Designing a Minibinder for Proteasome Subunit Beta Type-2

A tryptophan in a loop is the most distinctive residue of this site on proteasome subunit beta type-2, from the melanogaster group of fruit flies. A helix and a strand of the target lie nearby, and a 68-residue minibinder meets them with a helix and strands of its own. All structures and outcomes here are computed predictions, and no binding has been measured.

Target sequence: MSDGKSSQQEGSMVGLICDDGLILATSSSDNLLYHLEDHIYCCAPRFGIDREKILAVGAEVDSQTRERGEKMTVGQVRDMLCQKYKHEECVNVLLGGQDPLGLHIYSLKPNGGSRRVIYAAKGKESNHTVAYLGEHWNESLKVHQAEQIAKESLQLEDNDYVDMCSVYKTEHRTHMDCDWND

Starting binder: GEEYEFDIDDVVNIEQEDDDHYIVVFSDGQRIRISAQQARALKAAIRMNADVELEDEDGNRVTFILPQ

Structure prediction before any mutation:
């Protein structure tokens, strides 16, 4: 029975920034890691209103990229997602990616809000996941270490379901004072 | 537990209490005890211009929000 609670599914998800990239992961097959752009993903419920909204954003990103001839930034994708969720009081979406301004994770908030975070968790037992990250996260982690910490934060056992993506920092403009990736 | 949000602009100091604990001191006099690891995460979030969520020793979720 689909009753409009799909964005409040209890599926666990986590995102974290590290030194050379970021991780988005979920311990639930009720969630999907959506690919929105070359270096931008989001984790969200696989079905229902979330699927519809996120696929629409993906199509819009493709259209804008082709029309403008340049890739969308994570902040621009965040704005599109937030607009789709403008009237939703419940939202379980983590957006992560890399652009010329660096590495970004956004946690979507009710009514089209968002927060830029170093890590976040949503869904079942997210309080435990947050507590674990607060005790084990540090900015010097490499992606392989961050992947393990993500799994541990979700309390996964050997045969538990997990889906994960890693976004590596790209040195597109290494001759500048900041990392930019058009 | 309870959930709290604090504006980072209200933090006046992060004082080391001992090897394993720090105290976050707010402009209104409020004090929150966090672990050394959590203090490291808070300081990193400030440098990275990002929010951070922590769990205090009482099991409350505490979010430090940076100006957008």
């Amino acid at each position: 029975m689909s009753d409009g609670k799909s964005s409040q599914q209890e599926g666990s998800m986590v995102g974290l920034i590290c030194d050379d990239g970021l991780i988005l992961a979920t311990s639930s097959s009720d969630n999907l890691l959506y690919h929105l752009e070359d270096h931008i993903y989001c984790c969200a419920p696989r079905f229902g209103i979330d699927r519809e909204k996120i696929l629409a954003v993906g199509a819009e990103v493709d259209s804008q990229t082709r029309e403008r001839g340049e890739k969308m930034t994570v902040g621009q994708v965040r704005d599109m997602l937030c607009q789709k969720y403008k009237h939703e009081e419940c939202v379980n979406v983590l957006l992560g990616g890399q652009d010329p301004l660096g590495l970004h994770i956004y946690s979507l908030k009710p009514n089209g809000g968002s927060r830029r975070v170093i890590y976040a968790a949503k869904g079942k037992e997210s309080n435990h996941t947050v507590a674990y990250l607060g005790e084990h996260w540090n900015e010097s982690l490499k992606v392989h270490q961050a992947e393990q910490i993500a799994k541990e934060s979700l309390q996964l056992e050997d045969n538990d379901y997990v889906d994960m993506c890693s976004v590596y920092k790209t040195e597109h403009r290494t001759h500048m004072d900041c990392d930019w990736n058009d | 537990g309870e959930e709290y949000e604090f504006d980072i602009d209200d933090v006046v100091n992060i004082e080391q209490e001992d090897d394993d604990h720090y105290i976050v001191v707010f402009s209104d006099g409020q004090r929150i005890r966090i672990s050394a690891q959590q203090a490291r995460a808070l300081k990193a979030a400030i440098r990275m211009n990002a929010d951070v969520e922590l769990e205090d020793e009482d099991g409350n979720r505490v979010t430090f929000i940076l100006p957008q």

I17 and all residues numbered above 100 belong to the target; the others are the binder's. Each candidate is compared with the template, the best design so far.

Problem: A50, in a loop, rests against R116 and V117, while R61, on a strand, hydrogen-bonds to S126 and N127. What does A50L+R61W do?

Solution: Predicted binding is greatly reduced, and the binder cannot be placed reliably. Crowding at 50 or lost hydrogen bonds at 61 could be responsible.

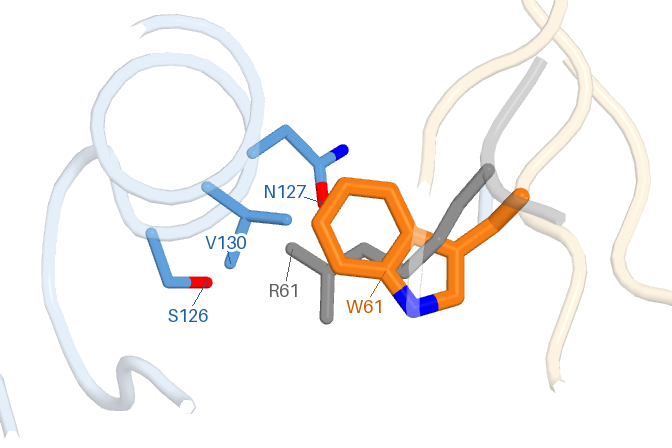
R61W near the target's S126, N127 and V130, with the old side chain gray, the new one orange and target residues blue. Each close-up shows one of several predicted models, with close polar atoms joined by dashes; the text counts only contacts that most of the models share.

Problem: R47, on the binder's helix, forms a salt bridge with E139, and R61 bonds to S126 and N127. How does R47Y+R61E fare?

Solution: The calculation strongly disfavors it and finds no dependable arrangement. Neither new side chain can reproduce arginine's charged hydrogen bonds, though their separate effects are unknown.

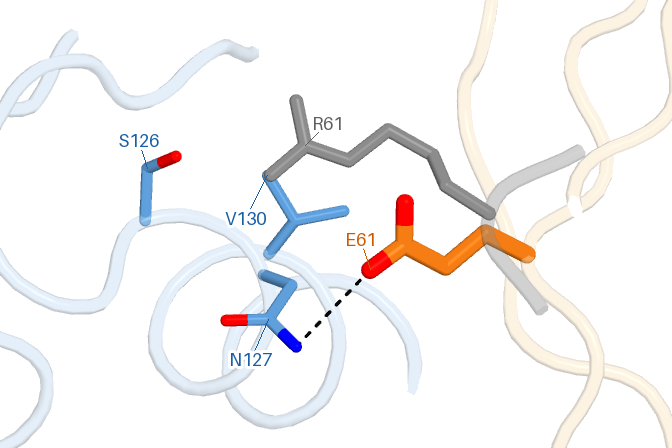
R61E with the target's S126, N127 and V130.

Problem: S35, on a strand, hydrogen-bonds to E135, and the helix residue A45 lies against I118. What follows from S35A+A45M?

Solution: The pair is predicted to be very harmful. A35 lacks the bonding hydroxyl, and M45 only grazes I118. R40 gains bonds to the target's backbone, but A44 leaves E139 and V52 leaves Y119, suggesting that methionine shifts the fit.

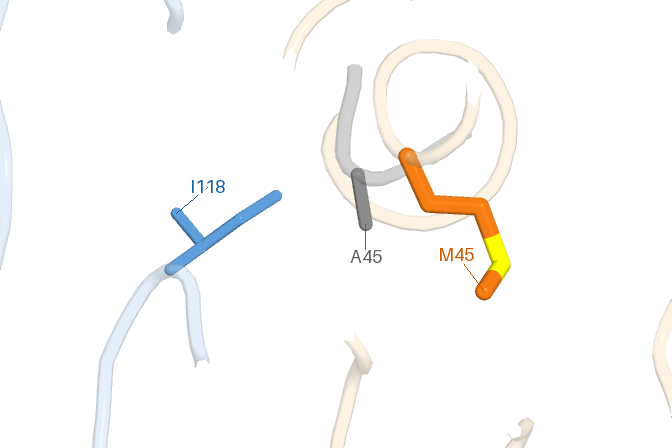
A45M beside the target's I118.

Problem: The loop residue N49 has a backbone hydrogen bond with R116. D51 touches R115 and pairs its strand backbone with R116 and I118. What about N49Q+D51W?

Solution: Predicted binding is sharply reduced. All those contacts persist, so they do not explain the loss.

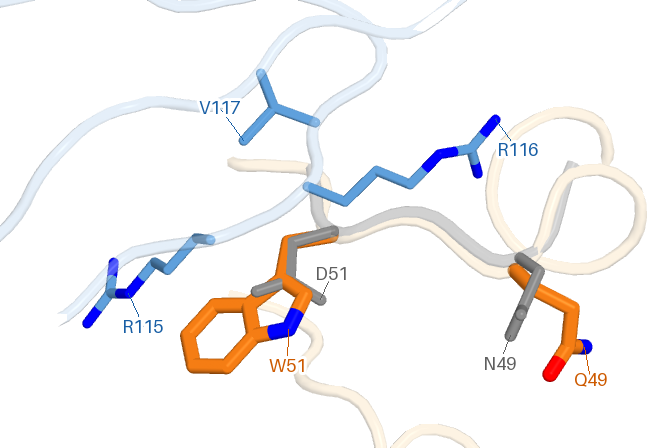
D51W and N49Q with the target's R115, R116 and V117.

Problem: Q38, on the helix, sits against G134, and N49 bonds to R116. What is the effect of Q38N+N49G?

Solution: It is disfavored by the calculation. N38 still meets G134, but G49 loses the bond to R116, perhaps because glycine loosens the loop.

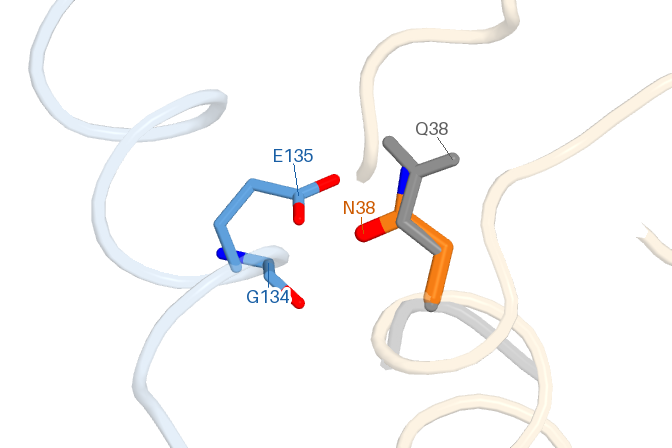
Q38N near the target's G134 and E135.

Problem: D51 bonds through its backbone to R116 and I118, and E53, on the same strand, to Y119. How does D51M+E53M compare?

Solution: Predicted binding is reduced. The backbone bonds survive, M53 reaches V130 and Q38 bonds to E135, but M48 loses W137. Long side chains on this strand may disturb the neighboring packing.

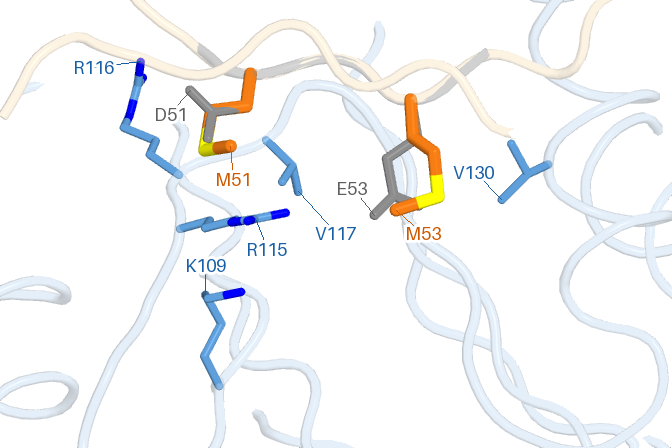
D51M and E53M with the target's K109, R115, R116, V117 and V130.

Problem: Q38 contacts G134, whereas Q68, at the chain's end, has no lasting target contact. What does Q38T+Q68Y bring?

Solution: It is predicted to be very harmful, leaving the binder's position uncertain. Branched threonine suits helices poorly and may unsettle this one, but Y68 cannot be excluded as a cause.

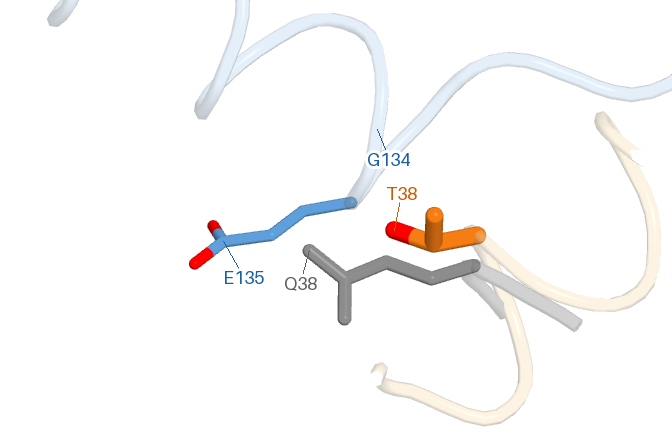
Q38T near the target's G134 and E135.

Problem: A41, on the helix, lies against W137, and E53 has its backbone bond to Y119. What happens with A41Q+E53D?

Solution: The calculation disfavors it. Q41 hydrogen-bonds to Y119 and the backbone of L133, G134 and W137, and D53 adds a salt bridge with R115. Yet S35 and Q37 lose E135, and Q38 loses G134. The longer residue at 41 seems to displace the start of the helix.

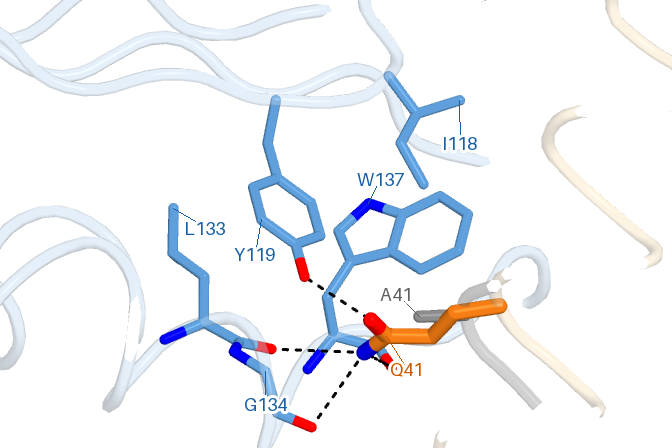
A41Q among the target's I118, Y119, L133, G134 and W137.

Problem: R47 pairs with E139, and the strand residue T63 just brushes R115. What comes of R47K+T63L?

Solution: Predicted binding is essentially unchanged, and the template stays. Neither new residue holds a target contact, but R40 now forms a salt bridge with E139, which may compensate.

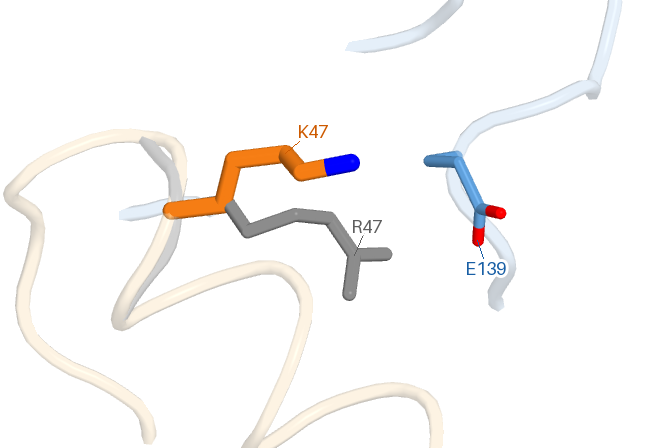
R47K with the target's E139.

Problem: A44, on the helix, touches W137 and E139, and E53 bonds to Y119. How is A44F+E53D judged?

Solution: Predicted binding is much reduced. F44 also reaches I17 and I118, and D53 pairs with R115. However, S35 loses E135, R47 loses E139 and M48 loses W137, as though the ring were too large for the space.

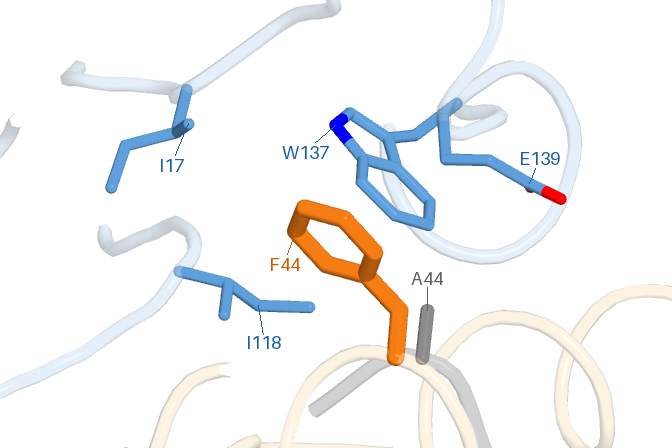
A44F among the target's I17, I118, W137 and E139.

Problem: D51 touches R115 and bonds to R116 and I118, while E55, farther along the strand, meets A131. What does D51A+E55F do?

Solution: Predicted binding is greatly improved, and this becomes the template. A51 keeps the earlier contacts, and F55 spreads across N127, V130 and A131. An aromatic ring plausibly covers this partly nonpolar helix face better than glutamate, although the replacements are not tested separately.

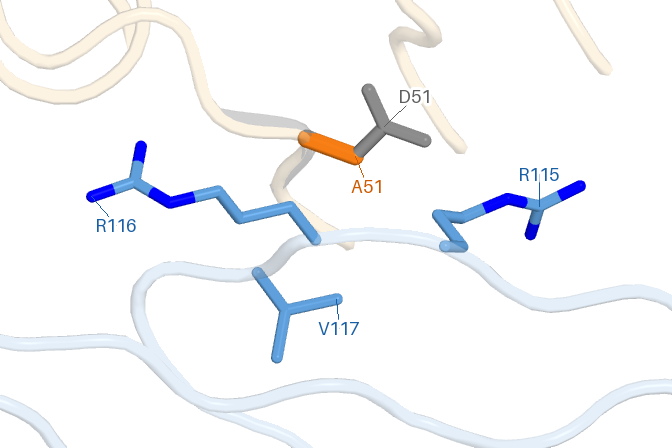
D51A with the target's R115, R116 and V117.

Problem: D28, in a loop, makes no stable target contact, and E53 bonds to Y119. How does D28S+E53G perform?

Solution: The calculation favors it, and it becomes the new template. S28 stays clear of the target, G53 keeps the backbone bond, and R61 now touches V130. Removing the side chain at 53 may make room for closer packing, though S28 could also contribute.

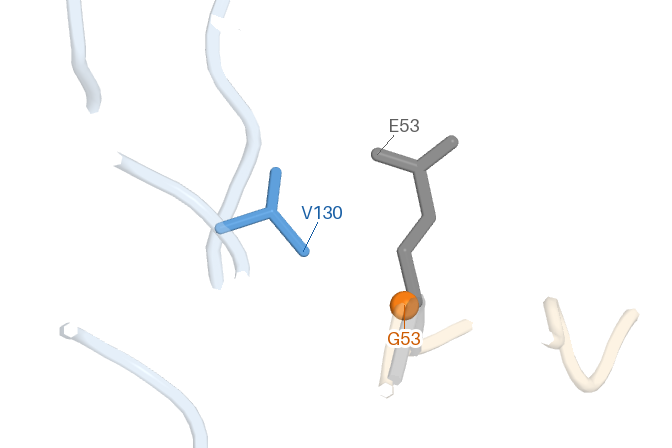
E53G near the target's V130.

Problem: N13, on a strand, has no persistent target contact, and A41 rests against W137. What follows from N13A+A41L?

Solution: It is predicted to be very harmful. L41 adds Y119 and G134, and Q37 bonds to the G134 backbone, but S35 and Q37 lose E135 and Q38 loses G134. The shift resembles that with Q41.

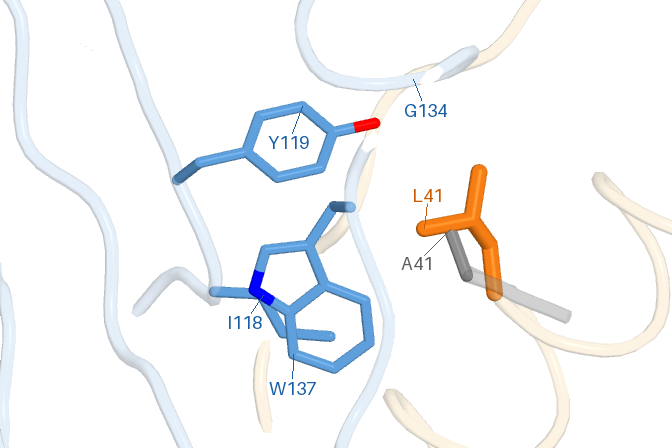
A41L with the target's I118, Y119, G134 and W137.

Problem: E2, near the chain's start, has no regular target contact, while A41 meets W137. What about E2R+A41L?

Solution: The calculation strongly disfavors it. R2 finds no target partner, and L41 makes the same contacts as before. S35 and Q38 again lose theirs, and A44 leaves E139.

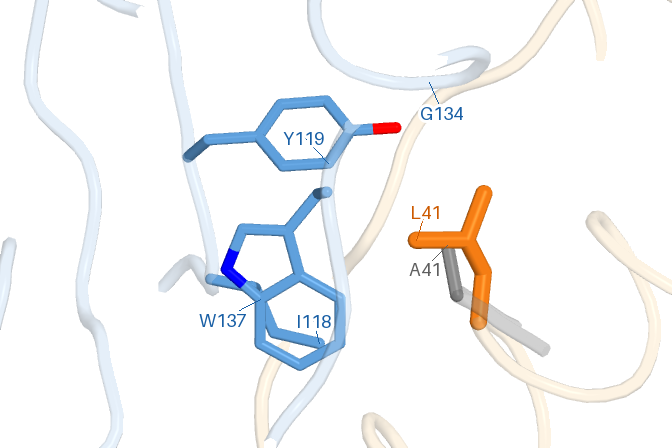
A41L among the target's I118, Y119, G134 and W137.

Problem: F6, on a strand, does not consistently touch the target, and A41 contacts W137. How does F6Y+A41L fare?

Solution: Predicted binding is greatly reduced. Y6 gains no contact, and the losses at S35, Q38 and A44 recur. With three different companion replacements giving similar results, L41 is the likely cause, probably through its bulk.

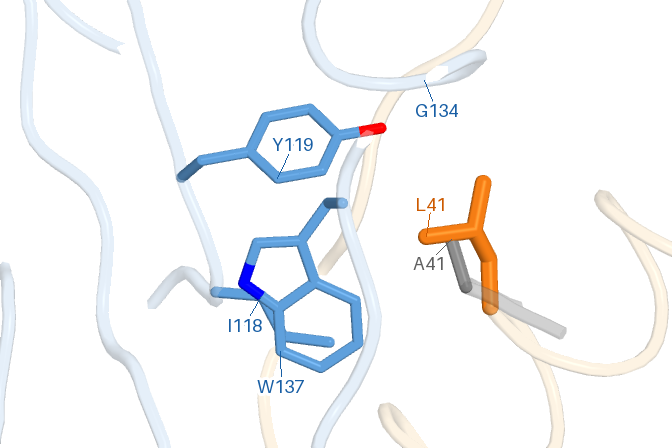
A41L beside the target's I118, Y119, G134 and W137.

The best design carries D28S+D51A+E53G+E55F. Its modelled interface is confident, and predicted binding is greatly improved over the start.

Final binder: GEEYEFDIDDVVNIEQEDDDHYIVVFSSGQRIRISAQQARALKAAIRMNAAVGLFDEDGNRVTFILPQ

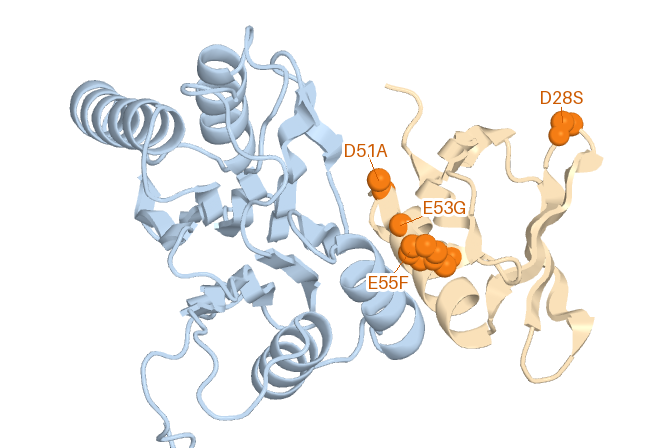
The final complex, with the target pale blue, the binder pale orange and the changed side chains as orange spheres.

The predictions favor a binder strand that bonds through its backbone to R116, I118 and Y119, with small residues at 51 and 53, nonpolar V52 between them, and phenylalanine at 55 over N127, V130 and A131. On the helix, they favor alanines at 41, 44 and 45 against W137 and I118, with M48 reaching I17 and I118.

Around this core, the favored design keeps Q38 against G134 and polar partners for the target: S35 for E135, N49 for R116, R61 for N127, and an arginine for E139. The main thing to avoid appears to be bulk on the helix's close-fitting face, where larger side chains can gain contacts of their own but cost their neighbors theirs.